# An antibody Fv against a helical face of a Bacillota oxidoreductase

A lone tyrosine stands among the leucines and charged side chains of this site, a mostly helical surface on an oxidoreductase from Bacillota. The binder is an antibody Fv. Nothing here has been measured: every structure and every effect on binding is a computed prediction.

Target sequence: MNTMLTPKDVLYMEDILDQTLVLNKRVANDITMIQSEEVKSCFENVQEKLKEHYQTLLEILESEAK

Starting design: VH: QVQLVQSGAEVKKPGASVKVSCKAFGYDFDLYKIHWVRQAPGQGLEWVGWILPAFDLTNYAQKFQGRVTMTRDTSISTAYMELSRLRSDDTAVYYCARARGPRGPLDIWGQGTMVTVSS VL: DIQMTQSPSSVSASVGDRVTIACRASESIGNYLNWYQQRPGKAPQLLIYAASNLESGVPSRFSGSGSGTDFTLTINSLQPEDFATYYCQQTSYTRSTFGGGTKLEIK

A model of the two together, with the target as the first chain:
Amino acid sequence: MNTMLTPKDVLYMEDILDQTLVLNKRVANDITMIQSEEVKSCFENVQEKLKEHYQTLLEILESEAK
Amino acid sequence: QVQLVQSGAEVKKPGASVKVSCKAFGYDFDLYKIHWVRQAPGQGLEWVGWILPAFDLTNYAQKFQGRVTMTRDTSISTAYMELSRLRSDDTAVYYCARARGPRGPLDIWGQGTMVTVSS
Amino acid sequence: DIQMTQSPSSVSASVGDRVTIACRASESIGNYLNWYQQRPGKAPQLLIYAASNLESGVPSRFSGSGSGTDFTLTINSLQPEDFATYYCQQTSYTRSTFGGGTKLEIK
């Protein structure tokens, strides 16, 4: 049938979801060590983007229904 | 070592709210969804919703939209479920459970919290 | 929300018997189907994840099969400790759902 995602694509996307959470945690830890407000603000923006990407990827996975 | 410990039993009157806590031990709280599942006396399991602590991201069963709020405090590795406008058919044991992976199973369960709603 | 239908709602069986419990999803859920055992007065415990994978520490007499919409839990050579209620759960969609449960009684 016509699917947008293969079984391997699903595995890669689930791995990416997990790695997104790991990266968010690393960024959160790094922020506590940063003195520059400009750099800290940039890292906080990265966290916002990670959340947005996580939500988008999860929606794609769920729309396939497998 | 890995465990979820819930707050104690609650007795409430109809119309009140209840807030149940679920404290995580032995794993990285941020990285795993916490699901809430309830079980009325003599009945089956009913899914209430989940929270993903890292992003404060939630999803609720349609039945509970507008009455349930799931929150967390990552500094103390604790998830919360608050249910408002209680009625007698909300009497149940409320469980929190950790999900393994984005769409994974509930591999660790709390001991359950009995919430009794009676006049 | 996805409807999960379990059958039978209860089953009576003897020690040593083979028991089969069915779970059907109203839409395809791939292999995102989990099985739980709940003994009276206790929290549920994970038995099987992703339709057919046995959770660590679960006896090999338990097995799961199926994909898509139709799933089966099988208990070979029933033991006294297997008297419990069994639930299926789909996690394919953001809003998860449980089946209605199957109560397994000895006799």
């Amino acid at each position: 049938m016509n699917t947008m995602l293969t079984p391997k694509d699903v595995l890669y996307m689930e791995d990416i979801l997990d790695q997104t959470l790991v990266l968010n945690k690393r960024v959160a830890n790094d922020i506590t060590m940063i003195q520059s407000e400009e750099v800290k603000s940039c890292f906080e923006n990265v966290q916002e983007k990670l959340k947005e990407h996580y939500q988008t990827l999860l929606e794609i996975l769920e729309s396939e229904a497998k | 070592q890995v465990q979820l410990v819930q707050s104690g039993a609650e007795v409430k009157k109809p119309g009140a709210s209840v807030k149940v806590s679920c404290k995580a031990f032995g794993y990285d709280f941020d990285l795993y969804k916490i699901h809430w599942v309830r079980q009325a006396p003599g009945q089956g399991l009913e899914w209430v919703g989940w929270i993903l602590p890292a992003f404060d991201l939630t999803n609720y069963a349609q039945k509970f939209q507008g009455r349930v709020t799931m929150t967390r405090d990552t500094s103390i590795s604790t998830a919360y479920m608050e249910l408002s406008r209680l009625r007698s058919d909300d009497t149940a044991v409320y469980y929190c459970a950790r999900a393994r992976g984005p769409r994974g199973p509930l591999d660790i369960w709390g001991q359950g919290t009995m919430v009794t709603v009676s006049s | 929300d996805i409807q999960m239908t379990q059958s039978p709602s209860s089953v009576s069986a003897s020690v040593g018997d083979r028991v089969t419990i069915a779970c059907r999803a109203s839409e395809s859920i791939g292999n995102y189907l989990n099985w739980y055992q709940q003994r009276p007065g206790k929290a549920p415990q994970l038995l099987i994840y992703a339709a057919s994978n046995l959770e660590s520490g679960v006896p090999s007499r338990f097995s799961g099969s199926g994909s898509g919409t139709d799933f089966t839990l099988t208990i070979n050579s029933l033991q006294p400790e297997d008297f419990a209620t069994y639930y299926c759960q789909q996690t394919s969609y953001t809003r998860s759902t449980f089946g209605g449960g199957t109560k397994l009684e000895i006799k």

Binder residues are marked heavy or light and are numbered sequentially along each chain, not by an antibody scheme.

The tyrosine is target Y54, and in the starting model heavy L52, F55 and L57 of CDR-H2 gather around it. CDR-H1 meets target L21 and K25, CDR-H3 lies over target E14, L17, D18 and L61, and the light chain reaches target E14, E62 and A65. Each design is built from and compared with the parent sequence, meaning the best one so far.

## The flank of CDR-H2 and the target's C-terminal end

Heavy T58I changes a CDR-H2 threonine that has no lasting contact with the target. For this binder, the swap is predicted to be roughly binding-neutral, and the parent sequence stays. The isoleucine does not engage the target either, which probably explains the result, although heavy R103 picks up a hydrogen bond to the backbone of target L61.

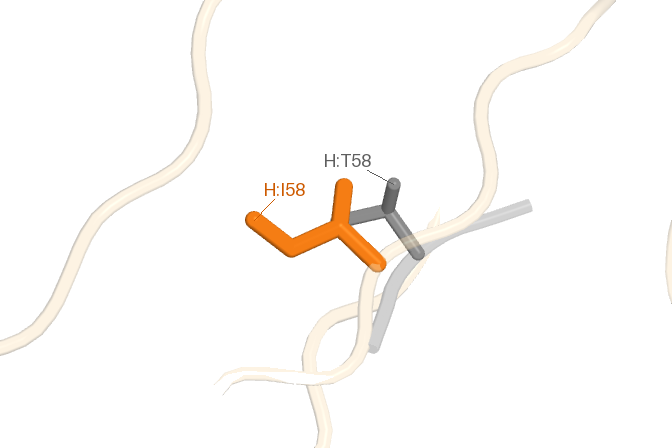
Heavy T58I, with the old side chain in gray and the new one in orange; target residues, blue in the close-ups, are too distant to be drawn here. Only one of the repeated predictions is pictured each time, with dashes for its possible hydrogen bonds; the text counts only contacts that most of the models share.

Light S28Y replaces a CDR-L1 serine that only grazes target A65 and K66. The variant's predicted affinity for the target is about maintained, and the swap is not kept. The tyrosine rests against both residues, but they form the target's terminal loop, where extra packing may be worth little.

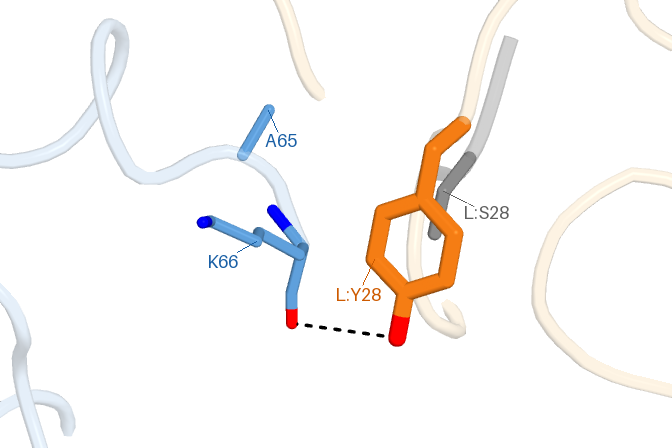
Light S28Y beside target A65 and K66.

Light I29Y alters the next residue, an isoleucine that makes no consistent contact with the target. The swap greatly strengthens predicted binding, and this design becomes the parent sequence.

The tyrosine itself only brushes target E62 and K66, and the larger changes lie nearby. In CDR-L3, light S92 gains a hydrogen bond to target E62, and light Y93 now packs against target E14 and hydrogen-bonds to it. Light Y32 lets go of that glutamate, and heavy P102 leaves target D18. The benefit is therefore likely to be indirect, with the bulkier residue in CDR-L1 settling CDR-L3 into a better position.

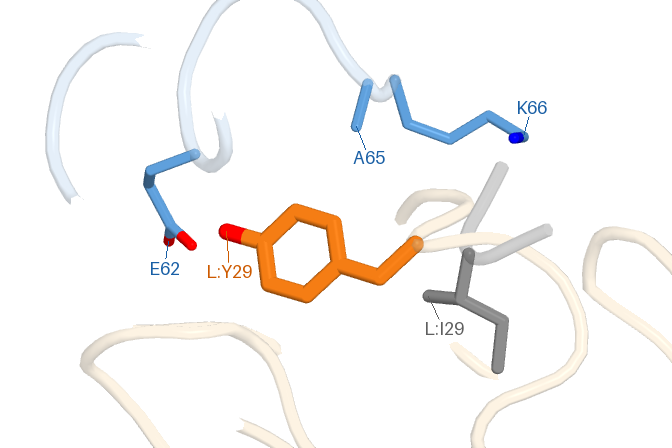
Light I29Y with target E62, A65 and K66.

## The charged patches and the light-chain loops

Heavy L31D+G101R combines swaps in CDR-H1, where the leucine lies against target L21, and CDR-H3, where the glycine has no stable target contact. For this binder, the pair is predicted to help binding, and both swaps join light Y29 in the parent sequence.

Heavy D31 forms a salt bridge with target K25, and heavy R101 bridges to target E14 and D18, while heavy P102 loses its packing against target E14. Each new charge faces an opposite one, a plausible source of the gain, but the design cannot show how much either swap contributes.

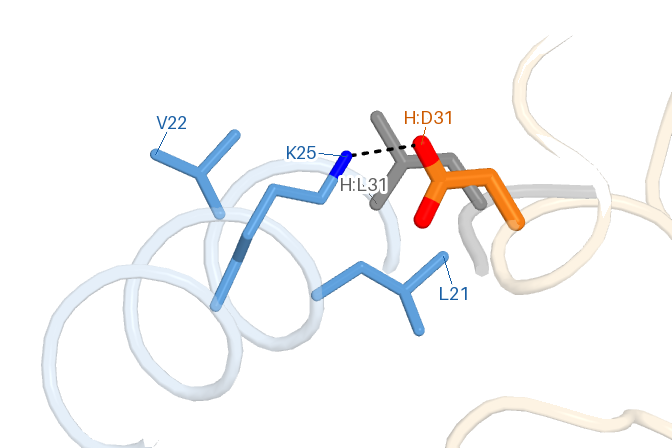
Heavy L31D with target L21, V22 and K25.

Light Y29I+Y93W restores the isoleucine in CDR-L1 and enlarges the ring in CDR-L3. In the parent sequence, light Y29 skims target E62 and K66. Light Y93 lies against target E14, L58, L61 and E62, with a hydrogen bond to E14 and a backbone hydrogen bond to E62. The variant's computed affinity decreases sharply, and it is set aside.

Light I29 loses touch with the target, and light W93 sits against target E62 and K66, away from the leucines. Light S92 and the backbone of light T94 lose their hydrogen bonds to target E62, and light Y32 returns to target E14. CDR-L3 seems to have lost its seat, though this design alone cannot divide the blame.

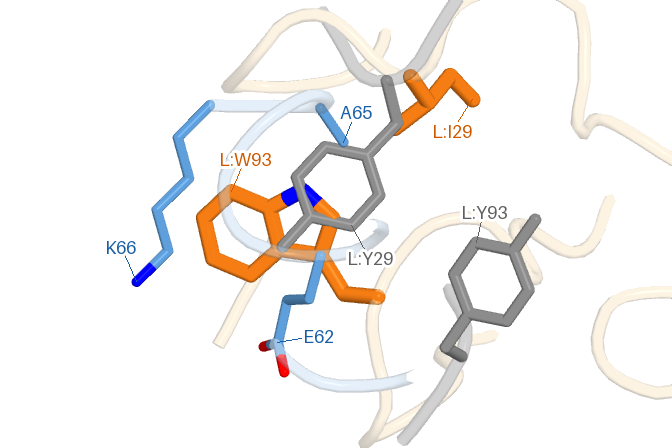
Light Y29I+Y93W with target E62, A65 and K66, the old binder overlaid on the new pose.

Light E27D shortens an acidic CDR-L1 residue that has no regular partner on the target. It leaves modelled binding essentially unchanged and is not carried forward. The aspartate keeps the charge and likewise finds no partner, so there is probably little to gain or lose.

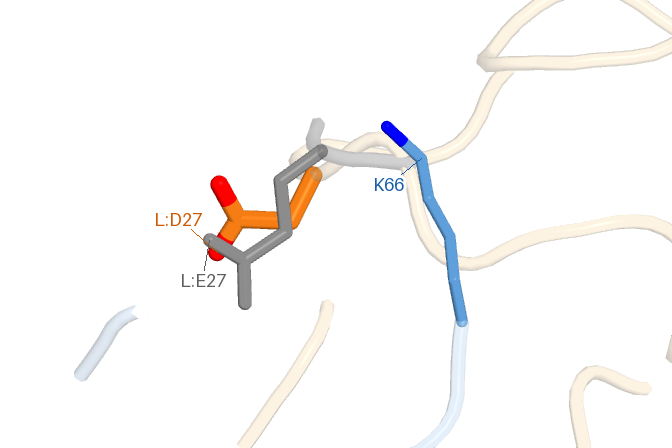
Light E27D near target K66.

Heavy D28Q removes the charge from a CDR-H1 aspartate that forms a salt bridge with target K25. For this binder, the swap is expected to be about binding-neutral, and the aspartate stays. The glutamine makes only glancing contact with the lysine. Heavy D31 also pairs with target K25, which may make the lost bridge dispensable.

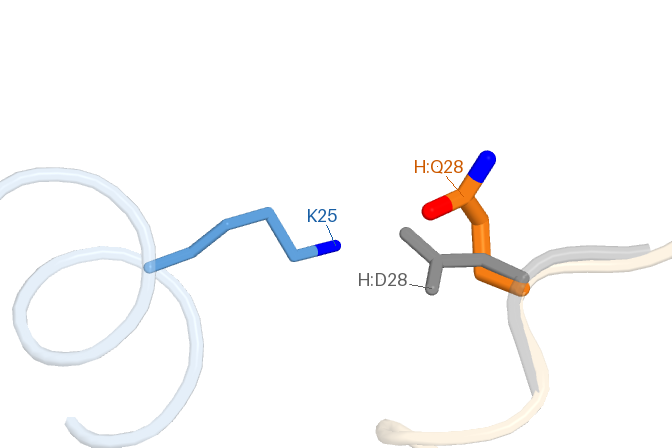
Heavy D28Q beside target K25.

Heavy R101I + light Y29I replaces the arginine that bridges to target E14 and D18, along with the tyrosine at the edge of target E62 and K66. The variant's predicted affinity decreases greatly, and the parent sequence stands.

Neither isoleucine holds a contact with the target. Light S92 and Y93 lose their hydrogen bonds to target E62 and E14 respectively, light Y32 again takes up target E14, and heavy L57 shifts from target Y54 to K51. The light-chain changes echo the other design that restores light I29, which supports a positioning role for the tyrosine. The missing salt bridges may add to the cost.

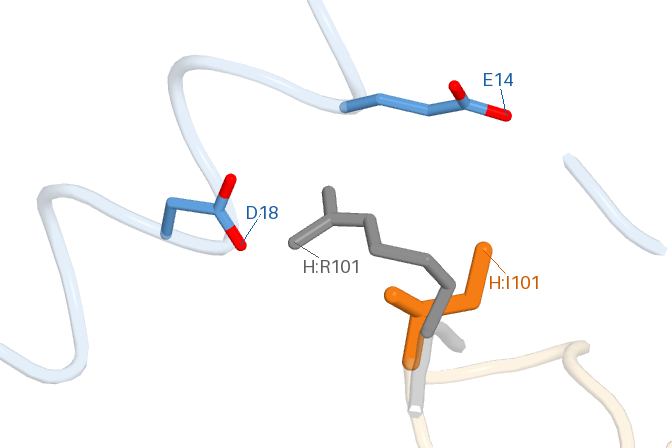
Heavy R101I with target E14 and D18.

## CDR-L3 and CDR-H3 around target E14

Light Y93W, now on its own, replaces the tyrosine that hydrogen-bonds to target E14 and covers target L58, L61 and E62. The swap weakens predicted binding and is dropped.

With light Y29 present, the tryptophan stays on the same patch and also reaches target V10, M13 and L17, while heavy R101 gains a salt bridge to target D15. However, the ring's hydrogen bond to target E14 is gone, as is a hydrogen bond from light T94 to target E62. Broader packing apparently does not repay these polar losses. The drop is smaller than for light Y29I+Y93W, again pointing to the value of light Y29.

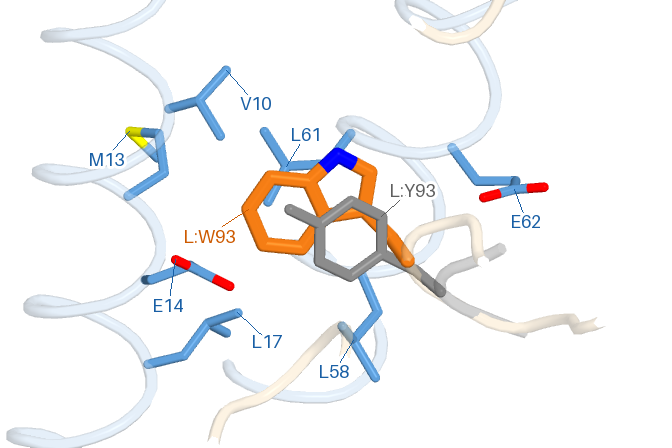
Light Y93W among target V10, M13, E14, L17, L58, L61 and E62.

Heavy R101L + light Y93W replaces that same tyrosine together with the arginine paired with target E14 and D18. For this binder, the combination is predicted to hinder binding, and neither swap is kept.

The leucine makes no lasting contact, heavy P102 comes off target L17, and the tryptophan again packs widely without a hydrogen bond to target E14. The loss is broadly like that from light Y93W alone, so the arginine's salt bridges may matter only modestly, at least alongside the tryptophan.

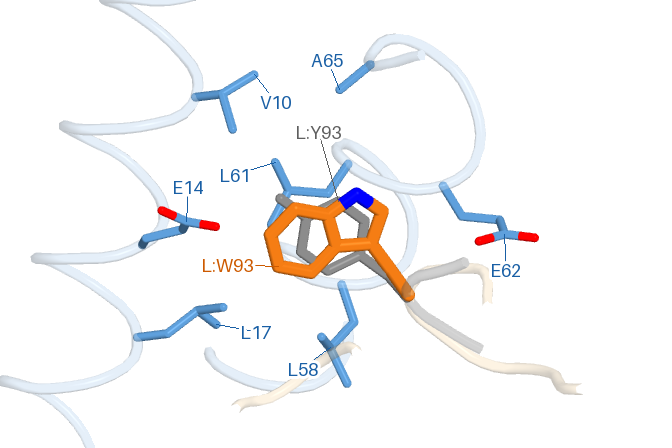
Light Y93W with target V10, E14, L17, L58, L61, E62 and A65.

Light Y93Q puts a flexible amide in place of the ring spanning target E14, L58, L61 and E62. The variant's modelled affinity decreases steeply, so the tyrosine remains. The glutamine scarcely reaches target E62 and K66, light S92 loses its hydrogen bond to target E62, and light Y32 bonds to target E14. A polar group without the ring seems unable to hold the loop against the target's leucines.

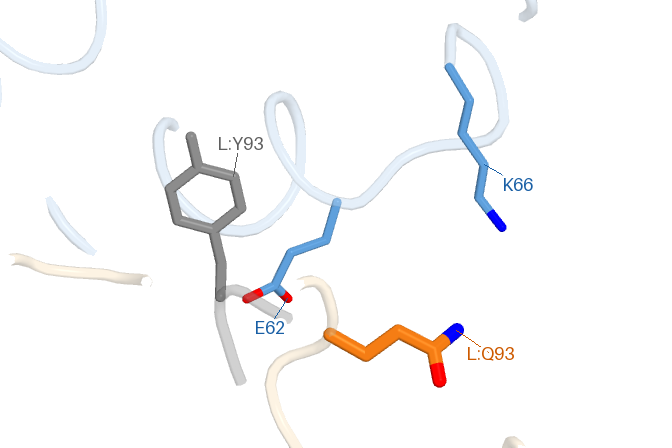
Light Y93Q with target E62 and K66, the old binder overlaid on the new pose.

## CDR-H2 around target N24 and Y54

Heavy A54S adds a hydroxyl to a CDR-H2 alanine in marginal contact with target L21 and N24. It leaves predicted binding about unchanged and is not adopted. The serine hydrogen-bonds to target N24 through side chain and backbone, while heavy W50 loses its packing against target L58. These changes may offset each other, or the new bonds may do little more than replace bonds to water.

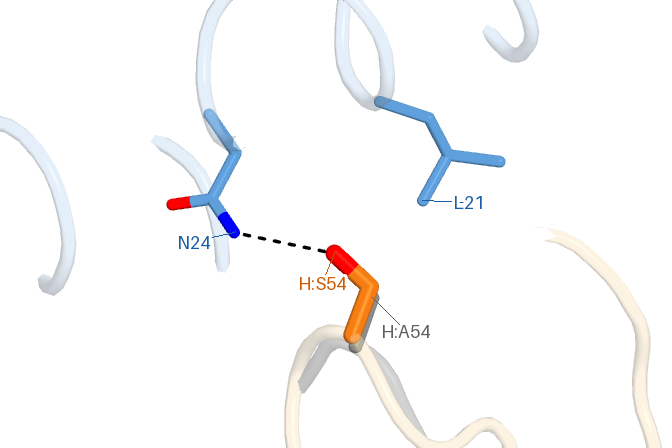
Heavy A54S with target L21 and N24.

Heavy D28S+L57E changes the aspartate paired with target K25 and the leucine resting on target Y54 and Q55. For this binder, the pair is predicted to hinder binding severely, and it is discarded.

The serine still hydrogen-bonds to target K25. The glutamate keeps target Q55 but loses Y54, and light T94 loses its backbone hydrogen bond to target E62. Since heavy D28Q is tolerated, the likelier cause is the charge placed on the hydrophobic patch around target Y54, although heavy L57E is not tested alone.

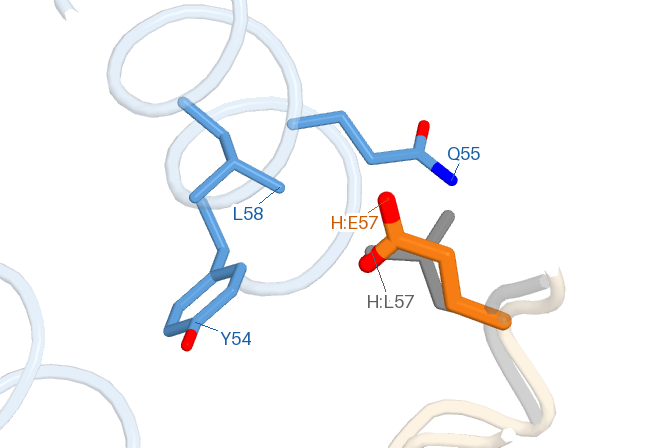
Heavy L57E with target Y54, Q55 and L58.

## CDR-L3 between target E14 and E62

Light Y93D substitutes a short acid for the tyrosine that bonds to target E14 and lies across target L58, L61 and E62. The variant's predicted affinity decreases greatly, and the parent sequence is retained.

The aspartate touches target E14 and L61, bringing like charges close together. Salt bridges from heavy R101 to target E14 and from heavy D31 to target K25 also disappear. Repulsion probably contributes, but neutral glutamine also fares very poorly here, so loss of the ring may be the main cost.

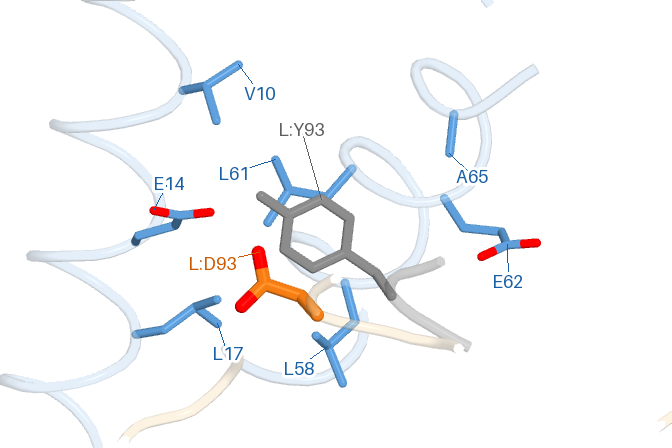
Light Y93D among target V10, E14, L17, L58, L61, E62 and A65.

Light T94S trims a methyl group from a threonine that packs against target E62 and hydrogen-bonds to it through side chain and backbone. The swap leaves computed binding much the same and is not kept. The serine retains the packing and the backbone bond but not the side-chain bond, and heavy W50 slips off target L58. The threonine's side-chain bond thus appears dispensable by itself.

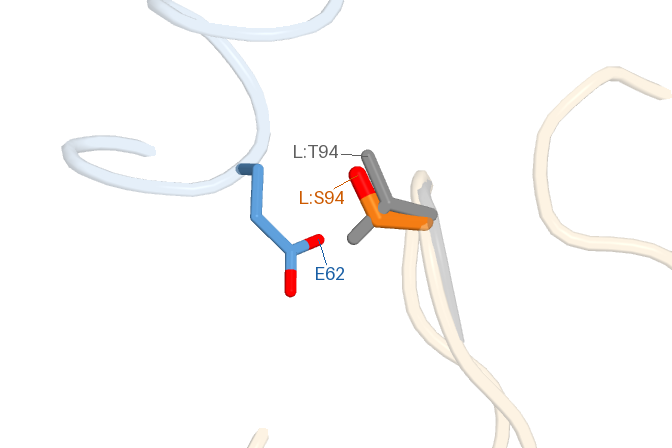
Light T94S beside target E62.

## The whole interface

The best design overall carries light I29Y and heavy L31D+G101R. It is predicted to bind far better than the starting design, and its interface is modelled with confidence.

Final design: VH: QVQLVQSGAEVKKPGASVKVSCKAFGYDFDDYKIHWVRQAPGQGLEWVGWILPAFDLTNYAQKFQGRVTMTRDTSISTAYMELSRLRSDDTAVYYCARARRPRGPLDIWGQGTMVTVSS VL: DIQMTQSPSSVSASVGDRVTIACRASESYGNYLNWYQQRPGKAPQLLIYAASNLESGVPSRFSGSGSGTDFTLTINSLQPEDFATYYCQQTSYTRSTFGGGTKLEIK

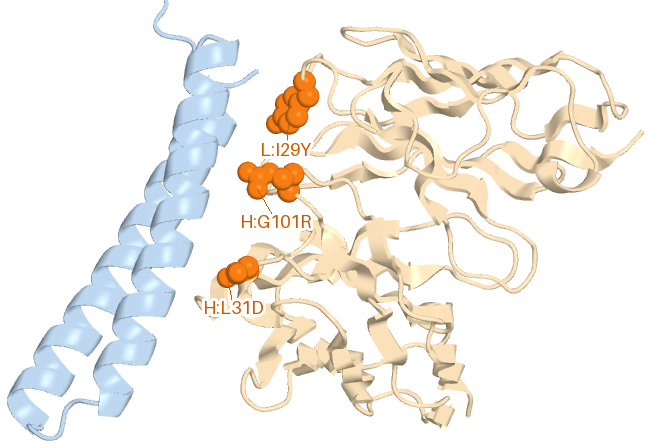
The final complex, with the target in pale blue, the binder in pale orange and the side chains changed by light I29Y and heavy L31D+G101R as orange spheres.

The predictions favor tyrosine at light 93, where a ring covers target L58 and L61 and a hydroxyl can bond to target E14. They also favor tyrosine at light 29, apparently to position CDR-L3 so that light S92, Y93 and T94 all engage target E62. An acid at heavy 31 facing target K25 and an arginine at heavy 101 facing target E14 and D18 are favored as a pair. Hydrophobic heavy L52, F55 and L57 cover target Y54 in the model, with heavy W50 on target L58, although of these only heavy L57 is varied.

The predictions argue against tryptophan at light 93, and more strongly against glutamine or aspartate there. They also disfavor isoleucine at light 29 and probably an acid at heavy 57. The single swaps at heavy 28, 54 and 58 and at light 27, 28 and 94 change predicted binding little, even where they add contacts.